# Redesigning a nanobody against quinol monooxygenase YgiN

The target is quinol monooxygenase YgiN from Pseudonocardia endophytica.

Target sequence: MVARYRTAPADADDVARLLVDYAPQVRDEPGCVSFVAARSPDDPASFVLLEHYRDQSAFDQHVNSEHYAAVARDKIRPLLTERAVEFYDTVE

Starting nanobody, numbered sequentially along its chain: QVQLQESGGGLVAAGGSLRLSCAASGNTFLINEMGWYRQAPGKERELVASIDIGGDINYADSVKGRFTISRDNAKNTVYLAMASLKPEDTAVYYCAAIPSFYERGNPNRLIEIYYWGQGTQVTVSS

This is the structural model for those sequences.
């Protein structure tokens, strides 16, 4: 899964900080293969999240997790102006 | 474009009740989620309650059992009934409307765009 976030410029540093706190909690999920959050060097209000979960059940557990609700839903999303999500199957 | 008009804020005594409303106008066809967020002085904006077009609801833990979100899809209007208000509920309350759509019709490419109201002050006196 690829997620793209856009924020107001004034909120970008707060989103970056929240992603630093959030990422280790996602990586600790048994079903999380990898989770990388990156910020655009040319547009500091633009972020990409590269997320890989083992299967649909692992992804469902991710979106139902306490840290998803407490950080992603309750703190990060209120700072966004746009969110895009793209789903992919791994080639392997 | 989506425009949001909030109403119903004000000053109320602790233990009292208020009802917020927010009407969406403009290009409202694709609005999936609507909700209420709040920001107290010196704090970050946080979710209070959200409801999608199918009726799925989320509440922040701090308001569960006291606040009720509801939605009139025909009017593109969301409501927040606030009961048992506490001084800690004092904040500016923002309405949000989040249209969503599939880019180029592709169900694997979801786009969400966030529209925010100007905010309405809620003050709960002790």
């Amino acid at each position: 899964m690829v997620a793209r976030y856009r924020t107001a410029p004034a909120d970008a540093d707060d989103v970056a900080r929240l992603l630093v706190d959030y990422a280790p909690q996602v990586r600790d999920e048994p079903g999380c293969v990898s989770f990388v959050a990156a910020r655009s060097p040319d547009d500091p209000a633009s972020f990409v999240l590269l997320e890989h979960y083992r299967d649909q059940s692992a992804f469902d557990q991710h979106v139902n997790s306490e840290h998803y609700a407490a950080v992603a839903r309750d703190k990060i999303r209120p700072l966004l102006t746009e969110r895009a999500v793209e789903f992919y199957d791994t080639v392997e | 474009q989506v425009q949001l008009q909030e109403s119903g804020g004000g000053l109320v005594a602790a233990g009292g009740s208020l009802r917020l409303s927010c009407a969406a106008s403009g290009n409202t066809f694709l609005i999936n989620e609507m909700g209420w967020y709040r920001q107290a002085p010196g704090k970050e904006r946080e979710l209070v309650a959200s409801i999608d077009i199918g009726g799925d609801i989320n509440y922040a833990d701090s308001v569960k059992g006291r606040f009720t979100i509801s939605r009139d899809n025909a009017k593109n209007t969301v409501y927040l009934a606030m009961a048992s208000l506490k001084p800690e509920d004092t904040a500016v309350y923002y309405c949000a409307a989040i249209p969503s759509f599939y880019e180029r019709g592709n169900p694997n490419r979801l786009i969400e765009i966030y529209y925010w109201g100007q905010g309405t002050q809620v003050t709960v006196s002790s």

All structures and binding effects described here are computed rather than measured.

## Asn58Asp and Arg109Lys

How does a binder with Asn58Asp and Arg109Lys compare in affinity with the starting baseline? It is predicted to match it closely, so neither change is kept.

In CDR2, Asp58 replaces a hydrogen bond to the target's Arg73 with a salt bridge. In CDR3, Lys109 rests against target Glu86 as arginine does, and binder Asn106 gains a hydrogen bond to that glutamate. These polar adjustments appear to bring no net benefit.

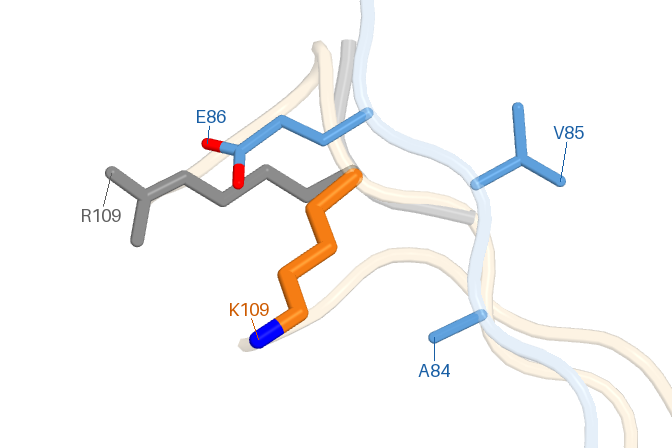
Arg109Lys beside target Ala84, Val85 and Glu86, with the old side chain gray, the new one orange and target residues blue. In every panel, a dashed line is a polar contact in that particular model; some don't hold up in repeat predictions, and the text doesn't count them.

## Asn58His and Leu110Pro

Suppose Asn58His and Leu110Pro are introduced: what happens to binding? It is predicted to weaken sharply, and the baseline stays.

No reliable bound structure emerges. In the baseline, Asn58 hydrogen-bonds to target Arg73, and Leu110 pairs backbone to backbone with target Val85. Proline lacks an amide hydrogen and could disrupt that pairing, though the histidine may also contribute.

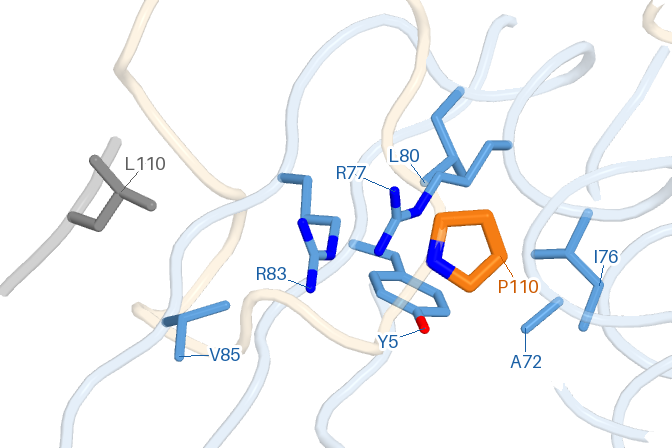
Leu110Pro laid onto the earlier design's pose, with target Tyr5, Ala72, Ile76, Arg77, Leu80, Arg83 and Val85.

## Tyr59Asp and Glu112Tyr

Is a design with Tyr59Asp and Glu112Tyr at least as good as the baseline? Yes, it is predicted to be level, though it is not adopted.

Position 59 loses only a glancing contact with target Arg73. Tyr112 keeps the backbone hydrogen bond to target Arg83 but trades the salt bridge for packing. Binder Tyr114 gains a hydrogen bond to that arginine, while binder Asn108 loses its backbone pairing with target Phe87. Gains and losses plausibly cancel.

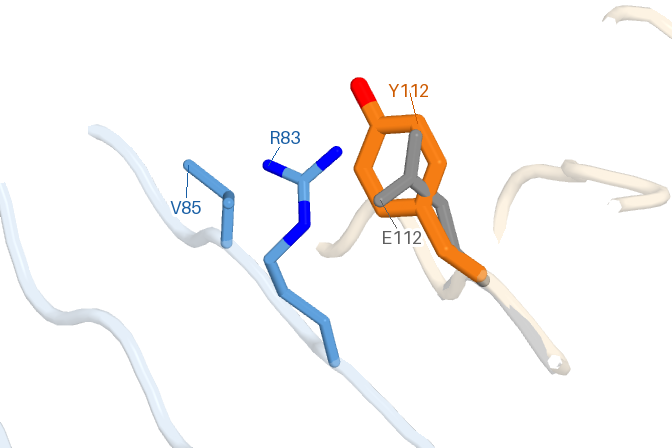
Glu112Tyr beside target Arg83 and Val85.

## Tyr114His

Assume Tyr114His is introduced: is binding predicted to drop? Yes, steeply, so tyrosine stays.

This CDR3 tyrosine lies against the target's Leu80, Thr81 and Glu82 and shares a backbone hydrogen bond with Thr81. With histidine, the binder cannot be placed with confidence. A smaller, more polar ring may cover this patch too poorly to anchor the loop.

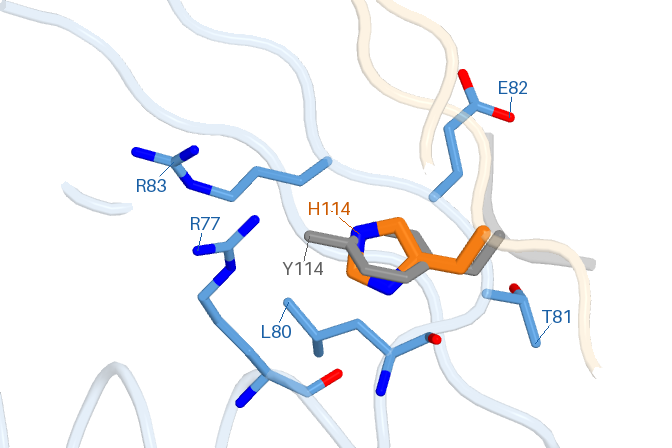
Tyr114His with target Arg77 and Leu80 through Arg83.

## Arg109Lys, Leu110Ile and Tyr114Thr

Were the binder to carry Arg109Lys, Leu110Ile and Tyr114Thr, how would it fare? It is expected to do far worse than the baseline, and all three are dropped.

The original residues meet target Glu86, Val85 and the Leu80 to Glu82 stretch, respectively; the new contacts are too uncertain to describe. Losing the large ring at 114 is a plausible cause, given the histidine result, but this design does not isolate it.

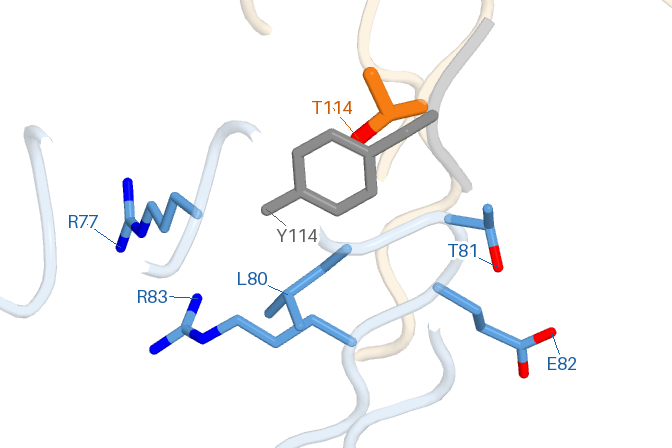
Tyr114Thr with target Arg77 and Leu80 through Arg83.

## Ile111Val and Tyr114Phe

How does a design with Ile111Val and Tyr114Phe compare with the baseline? Its predicted affinity is far better, and it becomes the new baseline.

Phe114 retains tyrosine's contacts and also reaches target Arg77 and Arg83. Without the hydroxyl, the ring may settle more easily against the arginines' hydrocarbon stems. Position 111 meanwhile shifts its packing from target Ala84 to Glu82, so the credit belongs to the pair.

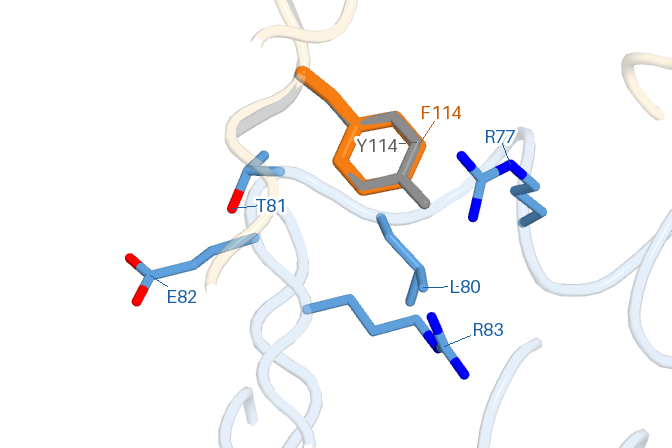
Tyr114Phe with target Arg77 and Leu80 through Arg83.

## Arg104Pro

Suppose Arg104Pro is added: what happens to binding? It is predicted to improve, and the change is carried forward.

Neither residue at this CDR3 position touches the target consistently, so contacts do not explain the gain. Proline might stiffen the loop in a useful shape.

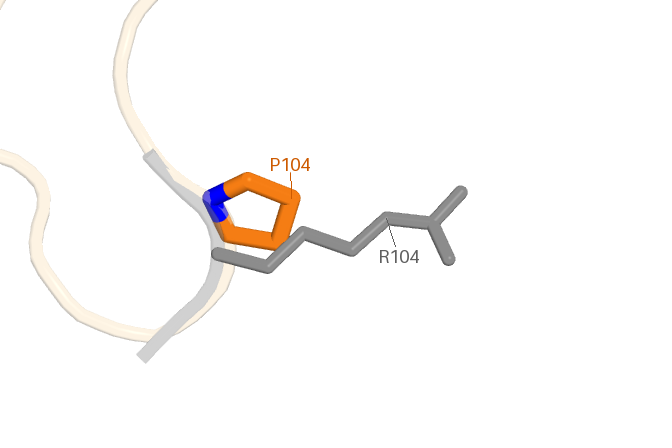
Arg104Pro, with no target residue close enough to be drawn.

## Asn58Asp

Does Asn58Asp alone meet the standard of the baseline? Yes, it matches it in predicted binding, but asparagine is retained.

The side chain still lies against target Arg73, with a salt bridge replacing the hydrogen bond. The cost of stripping water from a charged group may offset the added attraction.

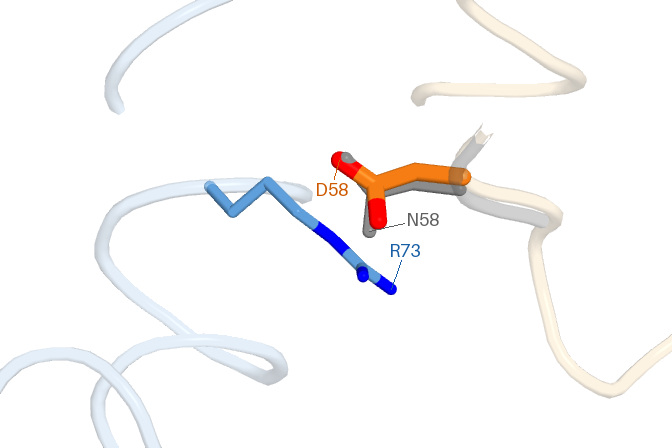
Asn58Asp beside target Arg73.

## Asn108Trp

Assume Asn108Trp is introduced: is binding expected to fall? Yes, it is predicted to weaken, so Asn108 remains.

Asparagine hydrogen-bonds to the backbone of target Phe87, whereas tryptophan leans on target Glu86. Hydrogen bonds from binder Asn106 to target Glu86 and from binder Trp116 to the target's Leu80 backbone also disappear. Bulk seems a poor substitute for these polar links.

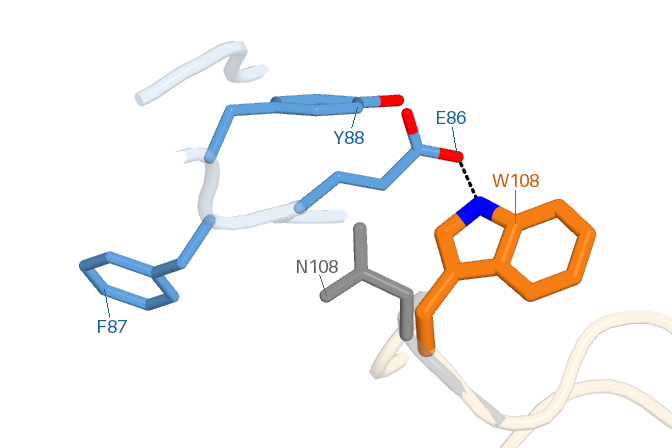
Asn108Trp beside target Glu86, Phe87 and Tyr88.

## Phe114Trp

Were the binder to carry Phe114Trp, how would it fare? The prediction puts it far below the baseline, and phenylalanine stays.

Tryptophan touches the same target residues and keeps the backbone bond to target Thr81, so its own contacts do not explain the drop. Nearby binder Trp116 loses its hydrogen bond to the target's Leu80 backbone, suggesting that the larger ring displaces its neighbors.

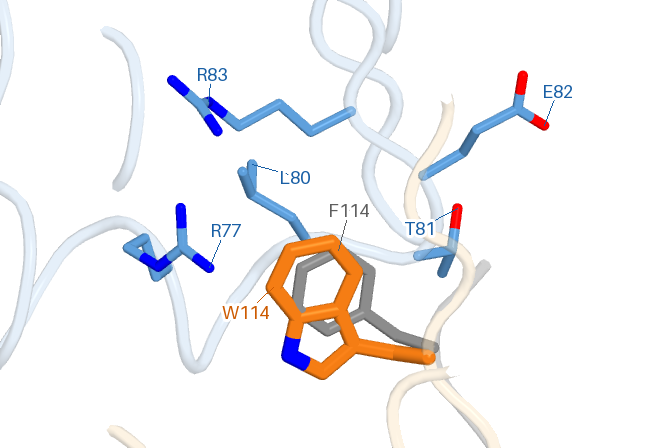
Phe114Trp with target Arg77 and Leu80 through Arg83.

## Asp56Ser, Arg109Lys and Val111Ile

How does a design with Asp56Ser, Arg109Lys and Val111Ile compare in affinity? It is predicted to outperform the baseline, and all three changes are kept.

Position 56 in CDR2 has no lasting target contact either way. Lys109, like arginine, rests on target Ala84 and Glu86 near the positively charged Arg4. Ile111 only grazes target Glu82 through Ala84, whereas valine packs against Glu82. Framework Arg45 switches from packing against target Pro78 to hydrogen-bonding with its backbone.

No single cause stands out. Still, the return to isoleucine suggests that valine is dispensable, pointing to Phe114 as the source of the earlier large gain.

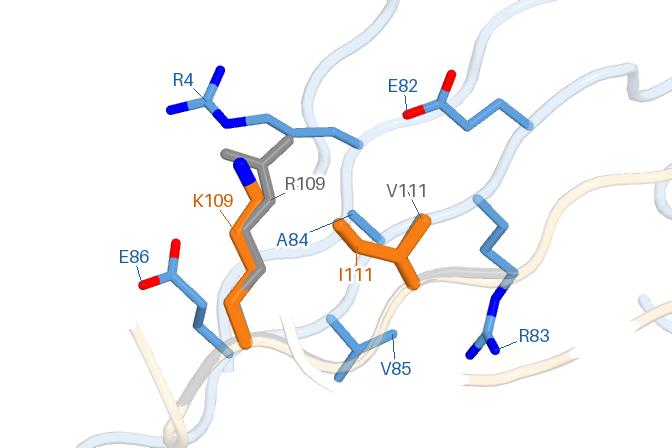
Arg109Lys and Val111Ile with target Arg4 and Glu82 through Glu86.

## Tyr59His, Lys109Leu and Ile111Leu

Suppose Tyr59His, Lys109Leu and Ile111Leu are introduced: what becomes of binding? It is expected to weaken greatly, and none is kept.

His59 brushes target Arg73, as tyrosine does. Leu109 keeps contact with target Glu86 but loses Ala84, which Leu111 now meets, and binder Arg45 reverts from hydrogen bonding to packing at target Pro78. Removing a positive charge beside Glu86 may hurt, although the effects cannot be separated.

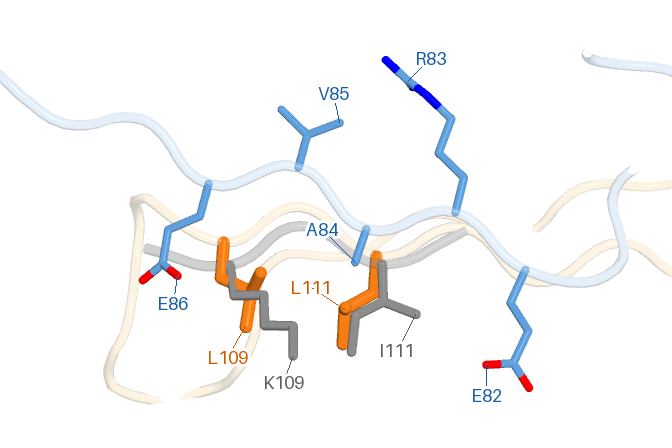
Lys109Leu and Ile111Leu with target Glu82 through Glu86.

## Glu112Asp and Phe114Tyr

Does a design with Glu112Asp and Phe114Tyr clear the bar set by the baseline? No, it is predicted to fall far short and is set aside.

Glu112 forms salt bridges with target Arg77 and Arg83, while the shorter aspartate reaches only Arg83. Tyr114 also loses phenylalanine's contact with Arg77, and binder Arg45 again trades its hydrogen bond to target Pro78 for packing. Both changes withdraw from Arg77, which may explain their joint cost.

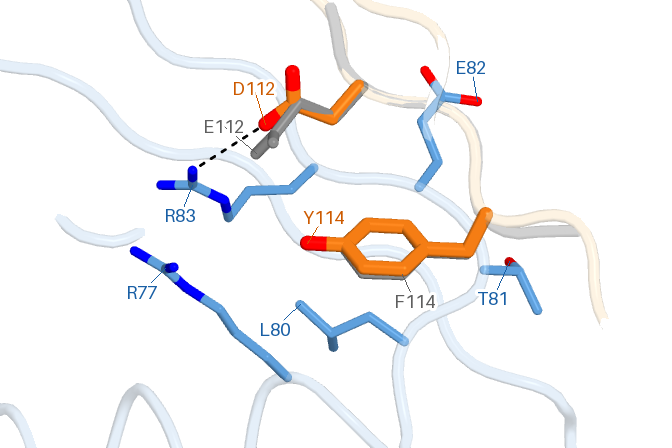
Phe114Tyr and Glu112Asp with target Arg77 and Leu80 through Arg83.

## Ile98Val, Ile111Leu and Phe114Trp

Assume Ile98Val, Ile111Leu and Phe114Trp are made together: is binding predicted to drop? Yes, by a wide margin, so the baseline holds.

The model finds no dependable placement. In the baseline, Ile98 only skims target Arg77, Ile111 is similarly light on target Glu82 through Ala84, and Phe114 packs broadly. Tryptophan is the leading suspect, since it is already very costly alone.

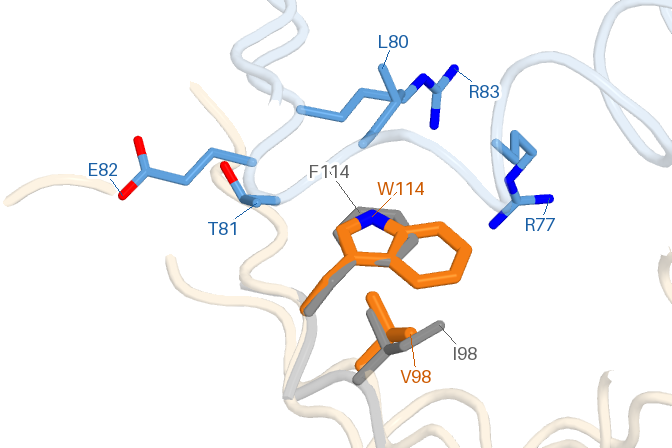
Phe114Trp and Ile98Val with target Arg77 and Leu80 through Arg83.

## Phe29Arg, Glu103Asp and Lys109Arg

Were the binder to carry Phe29Arg, Glu103Asp and Lys109Arg, how would it fare? It is predicted to be on par with the baseline, which stays.

Positions 29 in CDR1 and 103 in CDR3 make no persistent target contact before or after. Arg109 adds a salt bridge to target Glu86, but binder Asn106 loses its hydrogen bond to that residue, perhaps an even exchange.

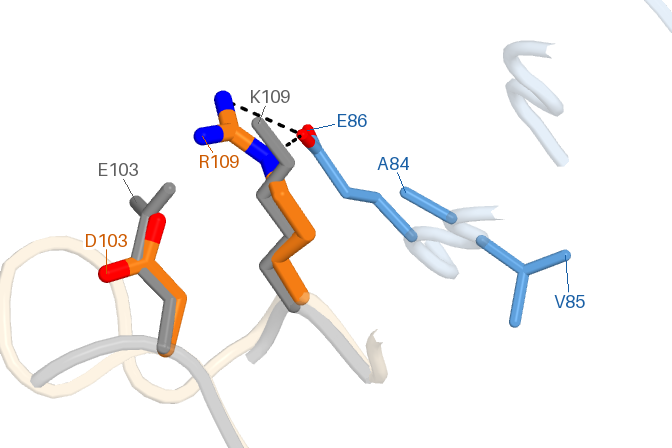
Lys109Arg and Glu103Asp with target Ala84, Val85 and Glu86.

## Glu33Pro, Asn58Asp and Ile111Val

How does a design with Glu33Pro, Asn58Asp and Ile111Val measure up? Its predicted affinity falls far short of the baseline, and it is discarded.

Its bound arrangement is uncertain. Asp58, by target Arg73, and Val111, by target Glu82, are tolerated in earlier designs, so suspicion falls on Glu33Pro. That change removes a salt bridge to target Arg77 and may also distort CDR1.

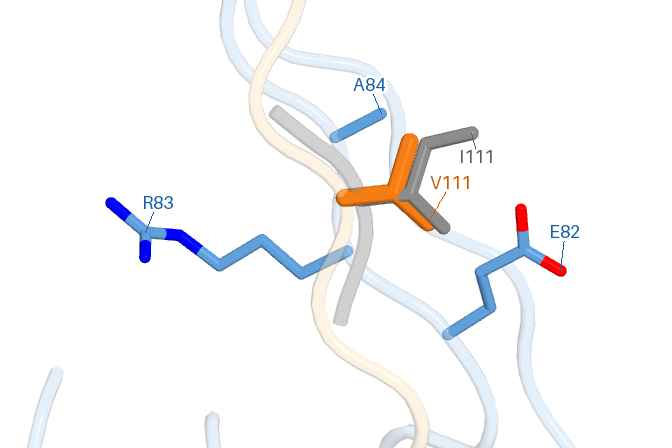
Ile111Val beside target Glu82, Arg83 and Ala84.

## Asn58Phe, Ile98Arg and Phe114Tyr

Suppose Asn58Phe, Ile98Arg and Phe114Tyr are introduced: what happens to binding? It is predicted to weaken severely, and none is retained.

With no trustworthy complex, explanations rest on the old contacts. Phe58 cannot make asparagine's hydrogen bond to target Arg73, Arg98 could repel nearby target Arg77, and Tyr114 may lose packing against Arg77. Any of these could contribute.

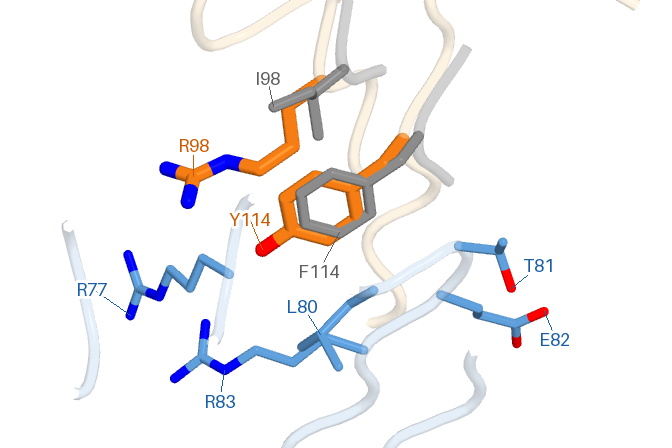
Phe114Tyr and Ile98Arg with target Arg77 and Leu80 through Arg83.

## What this target wants from a binder

The best design overall carries Asp56Ser, Arg104Pro, Arg109Lys and Tyr114Phe. It is predicted to bind far better than the start, with a confidently modelled interface.

Final sequence: QVQLQESGGGLVAAGGSLRLSCAASGNTFLINEMGWYRQAPGKERELVASIDIGGSINYADSVKGRFTISRDNAKNTVYLAMASLKPEDTAVYYCAAIPSFYEPGNPNKLIEIFYWGQGTQVTVSS

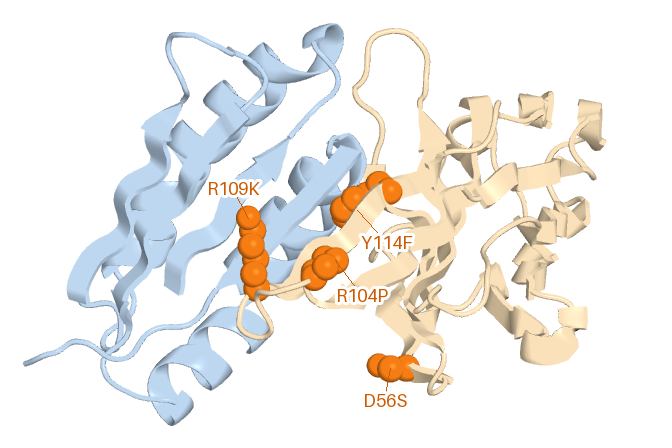
The whole final complex, with the target pale blue, the binder pale orange and side chains that differ from the start as orange spheres.

The predictions favor a CDR3 that runs along the target's strand, with binder positions 110, 112 and 114 pairing backbone to backbone with target Val85, Arg83 and Thr81. Phenylalanine appears to suit 114 best. Binder Glu33 and Glu112 complement target Arg77, although an early design tolerates tyrosine at 112. Asparagine is preferred to tryptophan at 108, either lysine or arginine serves at 109, and proline helps at 104 without a steady contact.

Outside CDR3, asparagine or aspartate at 58 suits target Arg73. Tyr37, Arg45 and Trp116 of the framework gather around target Pro78, though they are never varied.

The predictions most clearly disfavor histidine or tryptophan at 114. Combined changes also suggest avoiding threonine there, proline at 33 or 110, leucine at 109 or 111, and aspartate at 112.